The chemical problem at this site is to match a surface where aromatic and aliphatic side chains lie beside hydroxyls, carboxylates and exposed backbone. A binder must cover the greasy parts without leaving buried polar groups unpaired. The target is the ribosomal silencing factor RsfS from Desulfoluna, and the binder is a helical protein of 63 residues. All structures and binding effects here are inferred by computation, not observed.

Target: MTQELDPRLVSIIKAVKGRKAENIKVLDVRELTSYTDVFILASARSTRQAAAIGEYIKVELKKEEISPITVDGLSEGSWVLLDYGDVIVHVFYDETRDYYDLDGLWADAVVIDHEGIE

Starting binder: MSEVERLVAGATRKQLKKLLRFAEETLEWIKKFPELVESFSTYRALVEEAKEMKRLAIEKLSQ

Each variant carries one or two binder swaps and is compared with the parent sequence, the best design up to that point.

## Variant 1: E25K and M53R

Q: Binder E25 sits near the like-charged target D108, and binder M53 has no lasting contact. Should E25K with M53R gain, keep or lose binding?

A: It is likely to gain binding, and becomes the parent sequence. K25 lies against target L105 and hydrogen-bonds to the backbone of G104 and L105, while R53 bonds to the backbone of target L32 and touches T33. Relieved repulsion and new bonds may both help, but neither swap is tested alone.

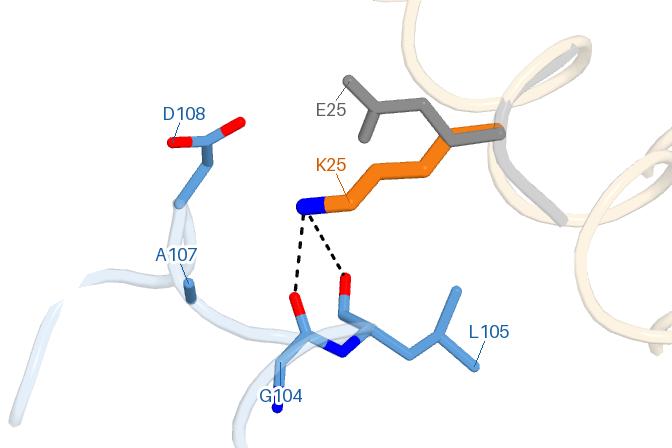
E25K beside target G104, L105, A107 and D108, with the old side chain gray, the new one orange and target residues blue. Each close-up shows one of several predicted models, with close polar atoms joined by dashes; the text counts only contacts that most of the models share.

## Variant 2: V4I and F40L

Q: Binder V4 makes a backbone hydrogen bond with target S34, and the binder's loop residue F40 rests on target D72, W79 and L81. What do V4I and F40L do to affinity?

A: They reduce predicted affinity and are dropped. I4 only grazes S34, and L40 no longer reaches L81. Either loss could be responsible.

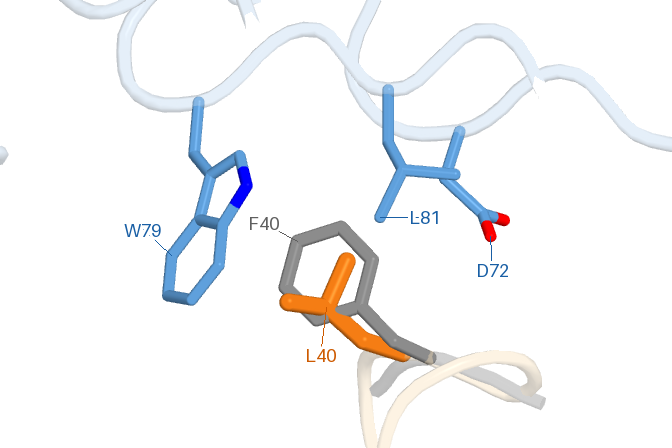
F40L with target D72, W79 and L81.

## Variant 3: E49R

Q: E49, in binder helix 4, hydrogen-bonds to target T33 and S34, including the S34 backbone. Will E49R engage the target more strongly?

A: No, far less strongly, by prediction, so E49 stays. The complex cannot be modelled with confidence, leaving the new contacts unknown. Arginine's side chain donates hydrogen bonds, so it probably cannot replace an acceptor.

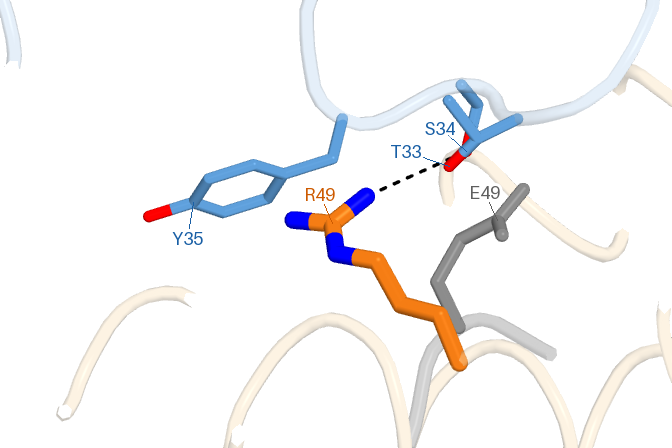
E49R with target T33, S34 and Y35.

## Variant 4: S39T and E49K

Q: Binder S39 brushes target D72, while binder E49 bonds to the target's T33–S34 loop. Is S39T with E49K an upgrade or a downgrade?

A: A large predicted downgrade, and neither swap is kept. T39 still just brushes D72. K49 rests on target Y35 without the loop bonds, and binder V4, L7 and R53 also lose contacts there. This points to position 49, though the pairing prevents a firm assignment.

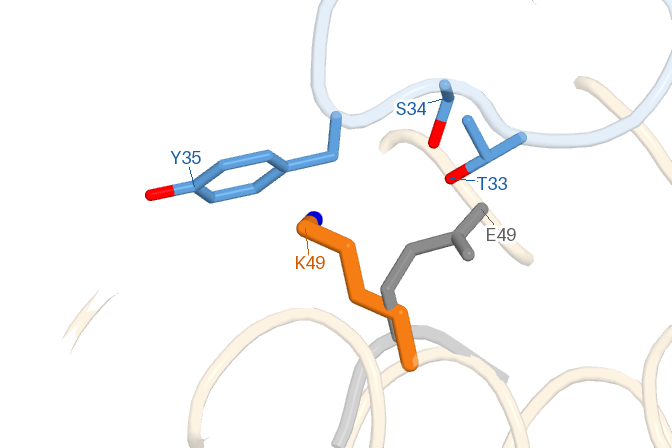
E49K with target T33, S34 and Y35.

## Variant 5: E35D

Q: E35, in binder helix 3, hydrogen-bonds to target Y100. How does E35D affect recognition?

A: Modelled recognition looks essentially the same, and the parent sequence stands. The shorter D35 makes no lasting contact, suggesting that this bond contributes little.

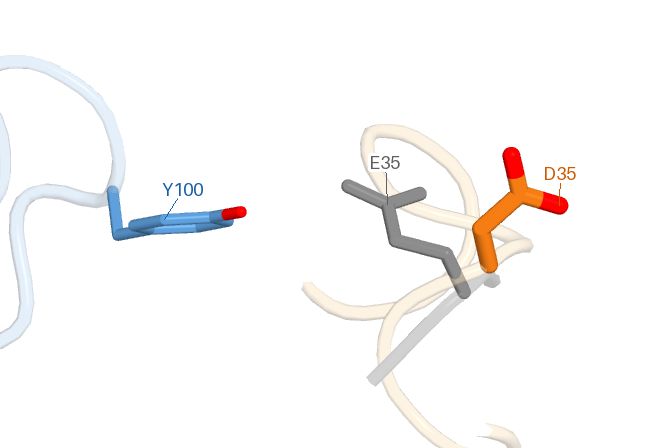
E35D with target Y100.

## Variant 6: E49Q

Q: Binder E49 offers a carboxylate to target T33 and S34. What does E49Q, an amide of similar size, do to the strength of the complex?

A: It is predicted to weaken it greatly and is dropped. Q49 bonds to target S34 and the Y35 backbone, but no longer to T33 or the S34 backbone. The loop seems to need two accepting oxygens, a negative charge, or both.

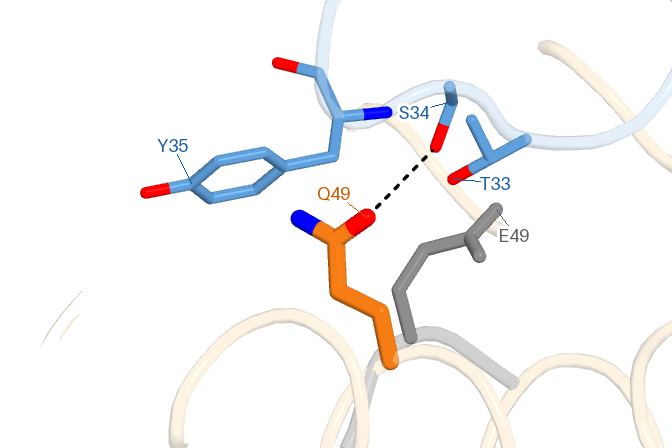
E49Q with target T33, S34 and Y35.

## Variant 7: Y43N

Q: Y43, in binder helix 4, nestles against target W79, L81, H90 and L102 and hydrogen-bonds to H90. Should Y43N gain, keep or lose binding?

A: It is likely to lose much of its binding, so Y43 stays. N43 scarcely reaches W79, and binder T42 loses its bond to target D83. Asparagine is probably too small and polar to fill this largely hydrophobic space.

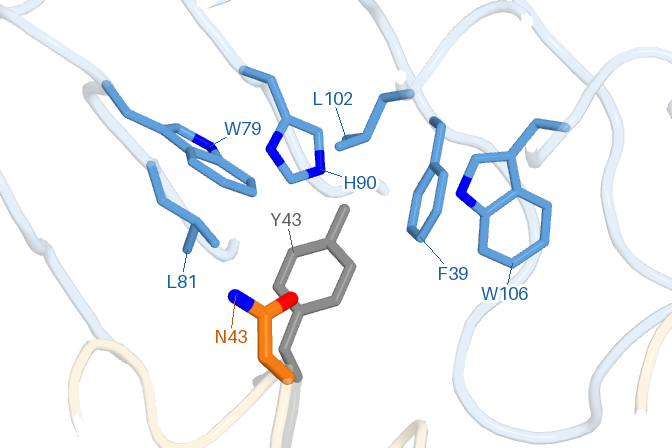
Y43N among target F39, W79, L81, H90, L102 and W106.

## Variant 8: F22Q

Q: F22, in binder helix 2, lies against target L32, L105 and W106. What does F22Q do to affinity?

A: It raises predicted affinity, giving a new parent sequence. Q22 still touches L32 and W106 and adds a hydrogen bond to the L105 backbone. Binder K25 gives up its bond to target G104 and forms a salt bridge with D108. Glutamine may suit this spot because its methylenes pack while its amide satisfies backbone that a phenyl ring cannot.

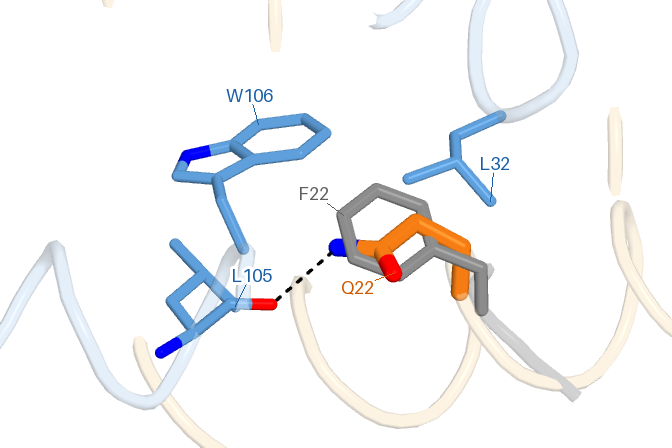
F22Q with target L32, L105 and W106.

## Variant 9: F33Y

Q: The binder's loop residue F33 leans on target Y99 and Y100. Will F33Y engage the target more strongly?

A: No, about as strongly in the model, so F33 stays. Y33 keeps both contacts and bonds to the Y99 backbone. The new bond may only repay the cost of stripping water from the hydroxyl.

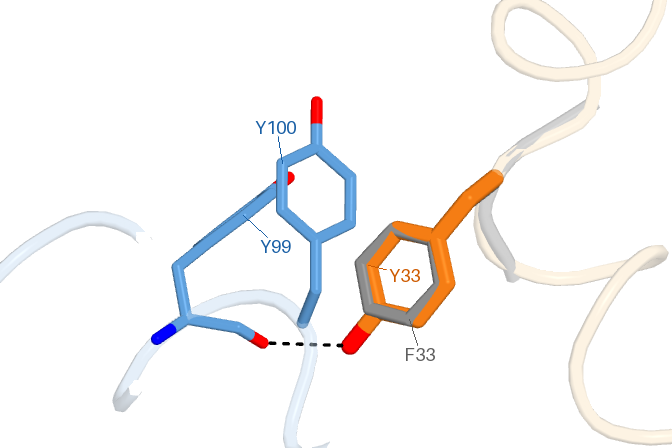
F33Y with target Y99 and Y100.

## Variant 10: L36V

Q: L36, in binder helix 3, sits against target W79 and Y100. Is L36V an upgrade or a downgrade?

A: A predicted upgrade, carried into the parent sequence. V36 touches the same rings, and binder W29 now also packs against Y100. The smaller side chain may let this aromatic cluster settle closer together.

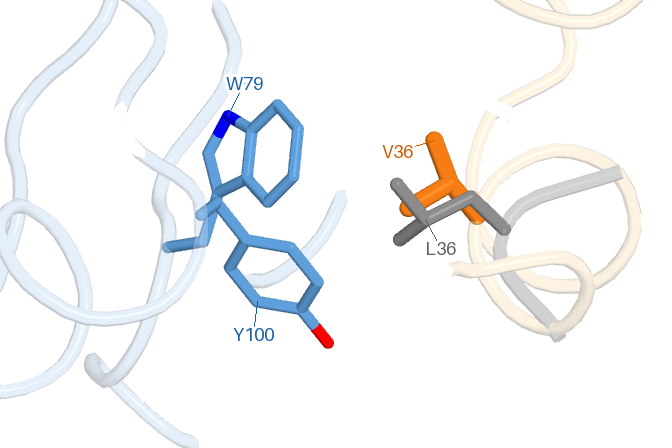
L36V with target W79 and Y100.

## Variant 11: E3D

Q: E3, in binder helix 1, only skims target S34. How does E3D affect recognition?

A: Predicted recognition is essentially unchanged, and the swap is not kept. D3 skims S34 too, so side-chain length seems to matter little at this edge.

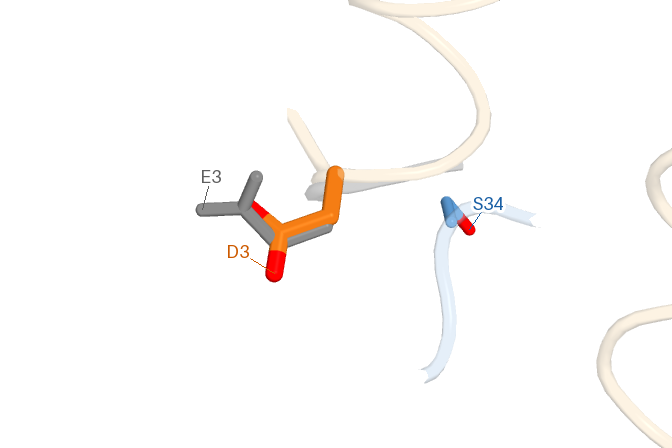
E3D with target S34.

## Variant 12: K18Q

Q: K18, in binder helix 2, forms a salt bridge with target E31 and lies along L32. What does K18Q do to the strength of the complex?

A: Nothing notable is predicted, so K18 stays. Q18 keeps the L32 contact without the salt bridge, which may be too exposed to water to add much.

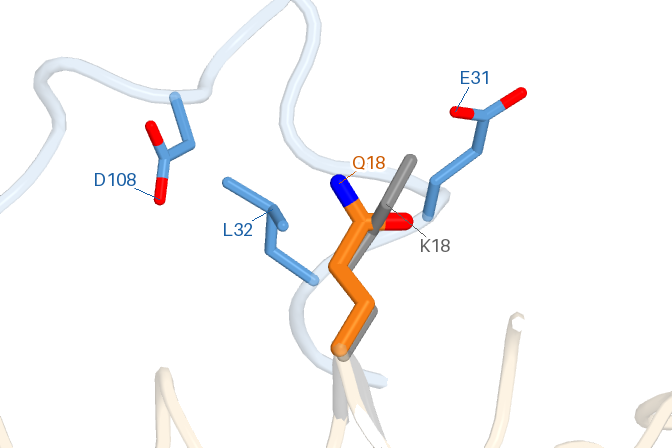
K18Q with target E31, L32 and D108.

## Variant 13: E49D

Q: Binder E49 reaches target T33 and both the side chain and backbone of S34. Should E49D gain, keep or lose binding?

A: It is likely to lose binding and is dropped. D49 bonds to T33 and S34 and touches target Y35, but misses the S34 backbone. Keeping the carboxylate seems to limit the damage, yet the fit apparently needs glutamate's length.

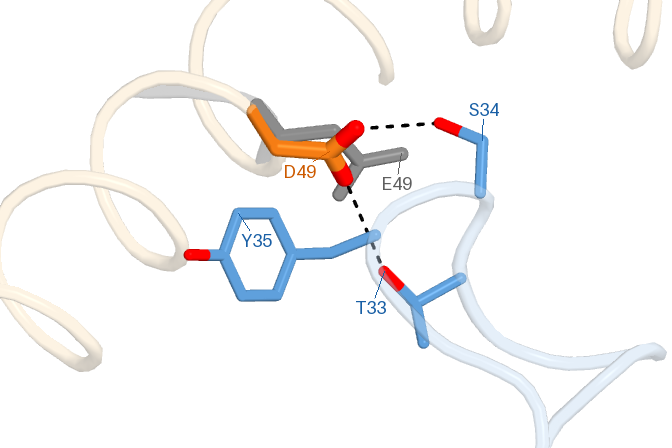
E49D with target T33, S34 and Y35.

## Variant 14: V36Q

Q: Binder V36 packs against target W79 and Y100. What does V36Q do to affinity?

A: It sharply reduces predicted affinity, so V36 stays. Q36 touches both rings and hydrogen-bonds to Y100, but binder W29 loses its packing on that tyrosine and binder E35 its bond to it. A longer, polar side chain probably disturbs the cluster and is costly to bury.

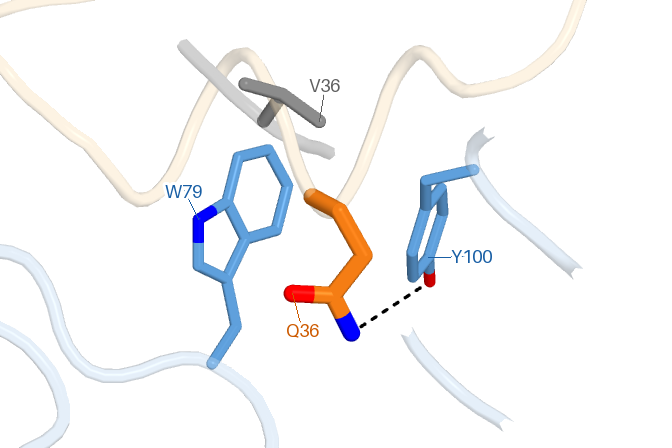
V36Q with target W79 and Y100.

## Variant 15: E35D

Q: Binder E35 still bonds to target Y100, now with V36 beside it. Will E35D engage the target more strongly in this setting?

A: No, the prediction is again about level, and the parent sequence stands. This time D35 keeps the bond, while binder R53 loses one to target T33. Similar outcomes with and without the Y100 bond suggest that it is minor.

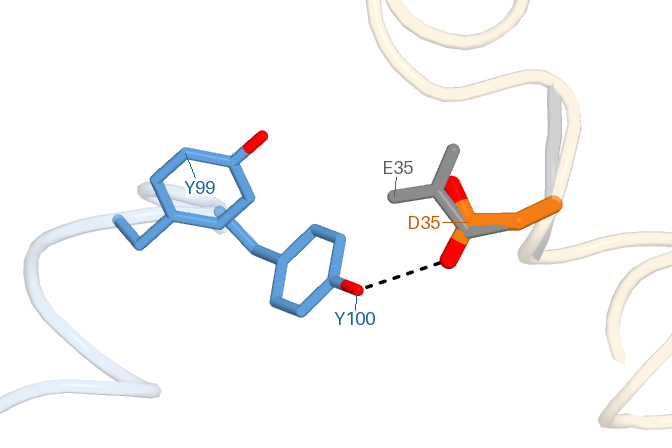
E35D with target Y99 and Y100.

## Variant 16: E49L

Q: Binder E49 pairs with hydrogen-bond donors on target T33 and S34. Is E49L an upgrade or a downgrade?

A: A large predicted downgrade, so E49 stays. L49 rests on target Y35, and binder L7 loses touch with T33. Despite some contacts gained elsewhere, a hydrocarbon probably leaves the loop's donors unsatisfied.

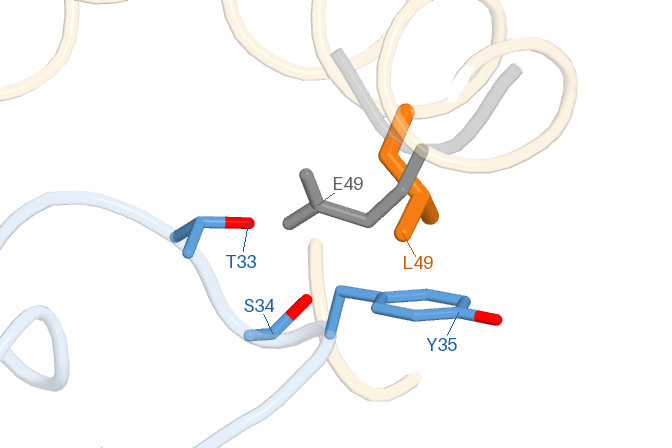
E49L with target T33, S34 and Y35.

## What the target wants

The best design comes from variant 10 and carries F22Q, E25K, L36V and M53R. It is predicted to bind far better than the starting binder, and its interface is modelled with confidence.

Final binder: MSEVERLVAGATRKQLKKLLRQAEKTLEWIKKFPEVVESFSTYRALVEEAKERKRLAIEKLSQ

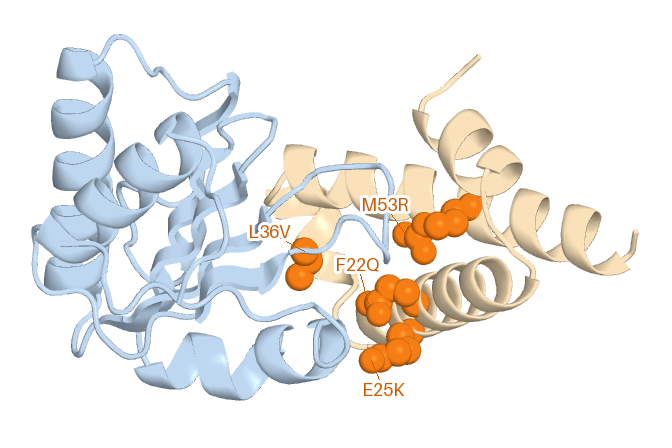
The final complex, with the target pale blue, the binder pale orange and the side chains that differ from the start as orange spheres.

The predictions favor glutamate at binder position 49, facing target T33 and S34, and a large aromatic at 43, with tyrosine covering target W79 and L81 and bonding to H90. Around target W79 and Y100, they favor a compact hydrophobe at binder 36 alongside the rings of W29, F33 and F40, although W29 is never swapped and F40 only in a pair.

Along target L105 and D108, the predictions favor side chains that both pack and donate hydrogen bonds: glutamine at binder 22 and lysine at 25. Binder R53 serves the target's L32–T33 stretch, though its benefit cannot be separated from that of K25.

Binder positions 3, 18, 33 and 35 tolerate the modest swaps tried. The changes to avoid, by prediction, are shortening, neutralizing or reversing the charge of E49, putting a small polar residue at 43, and putting a long polar one at 36.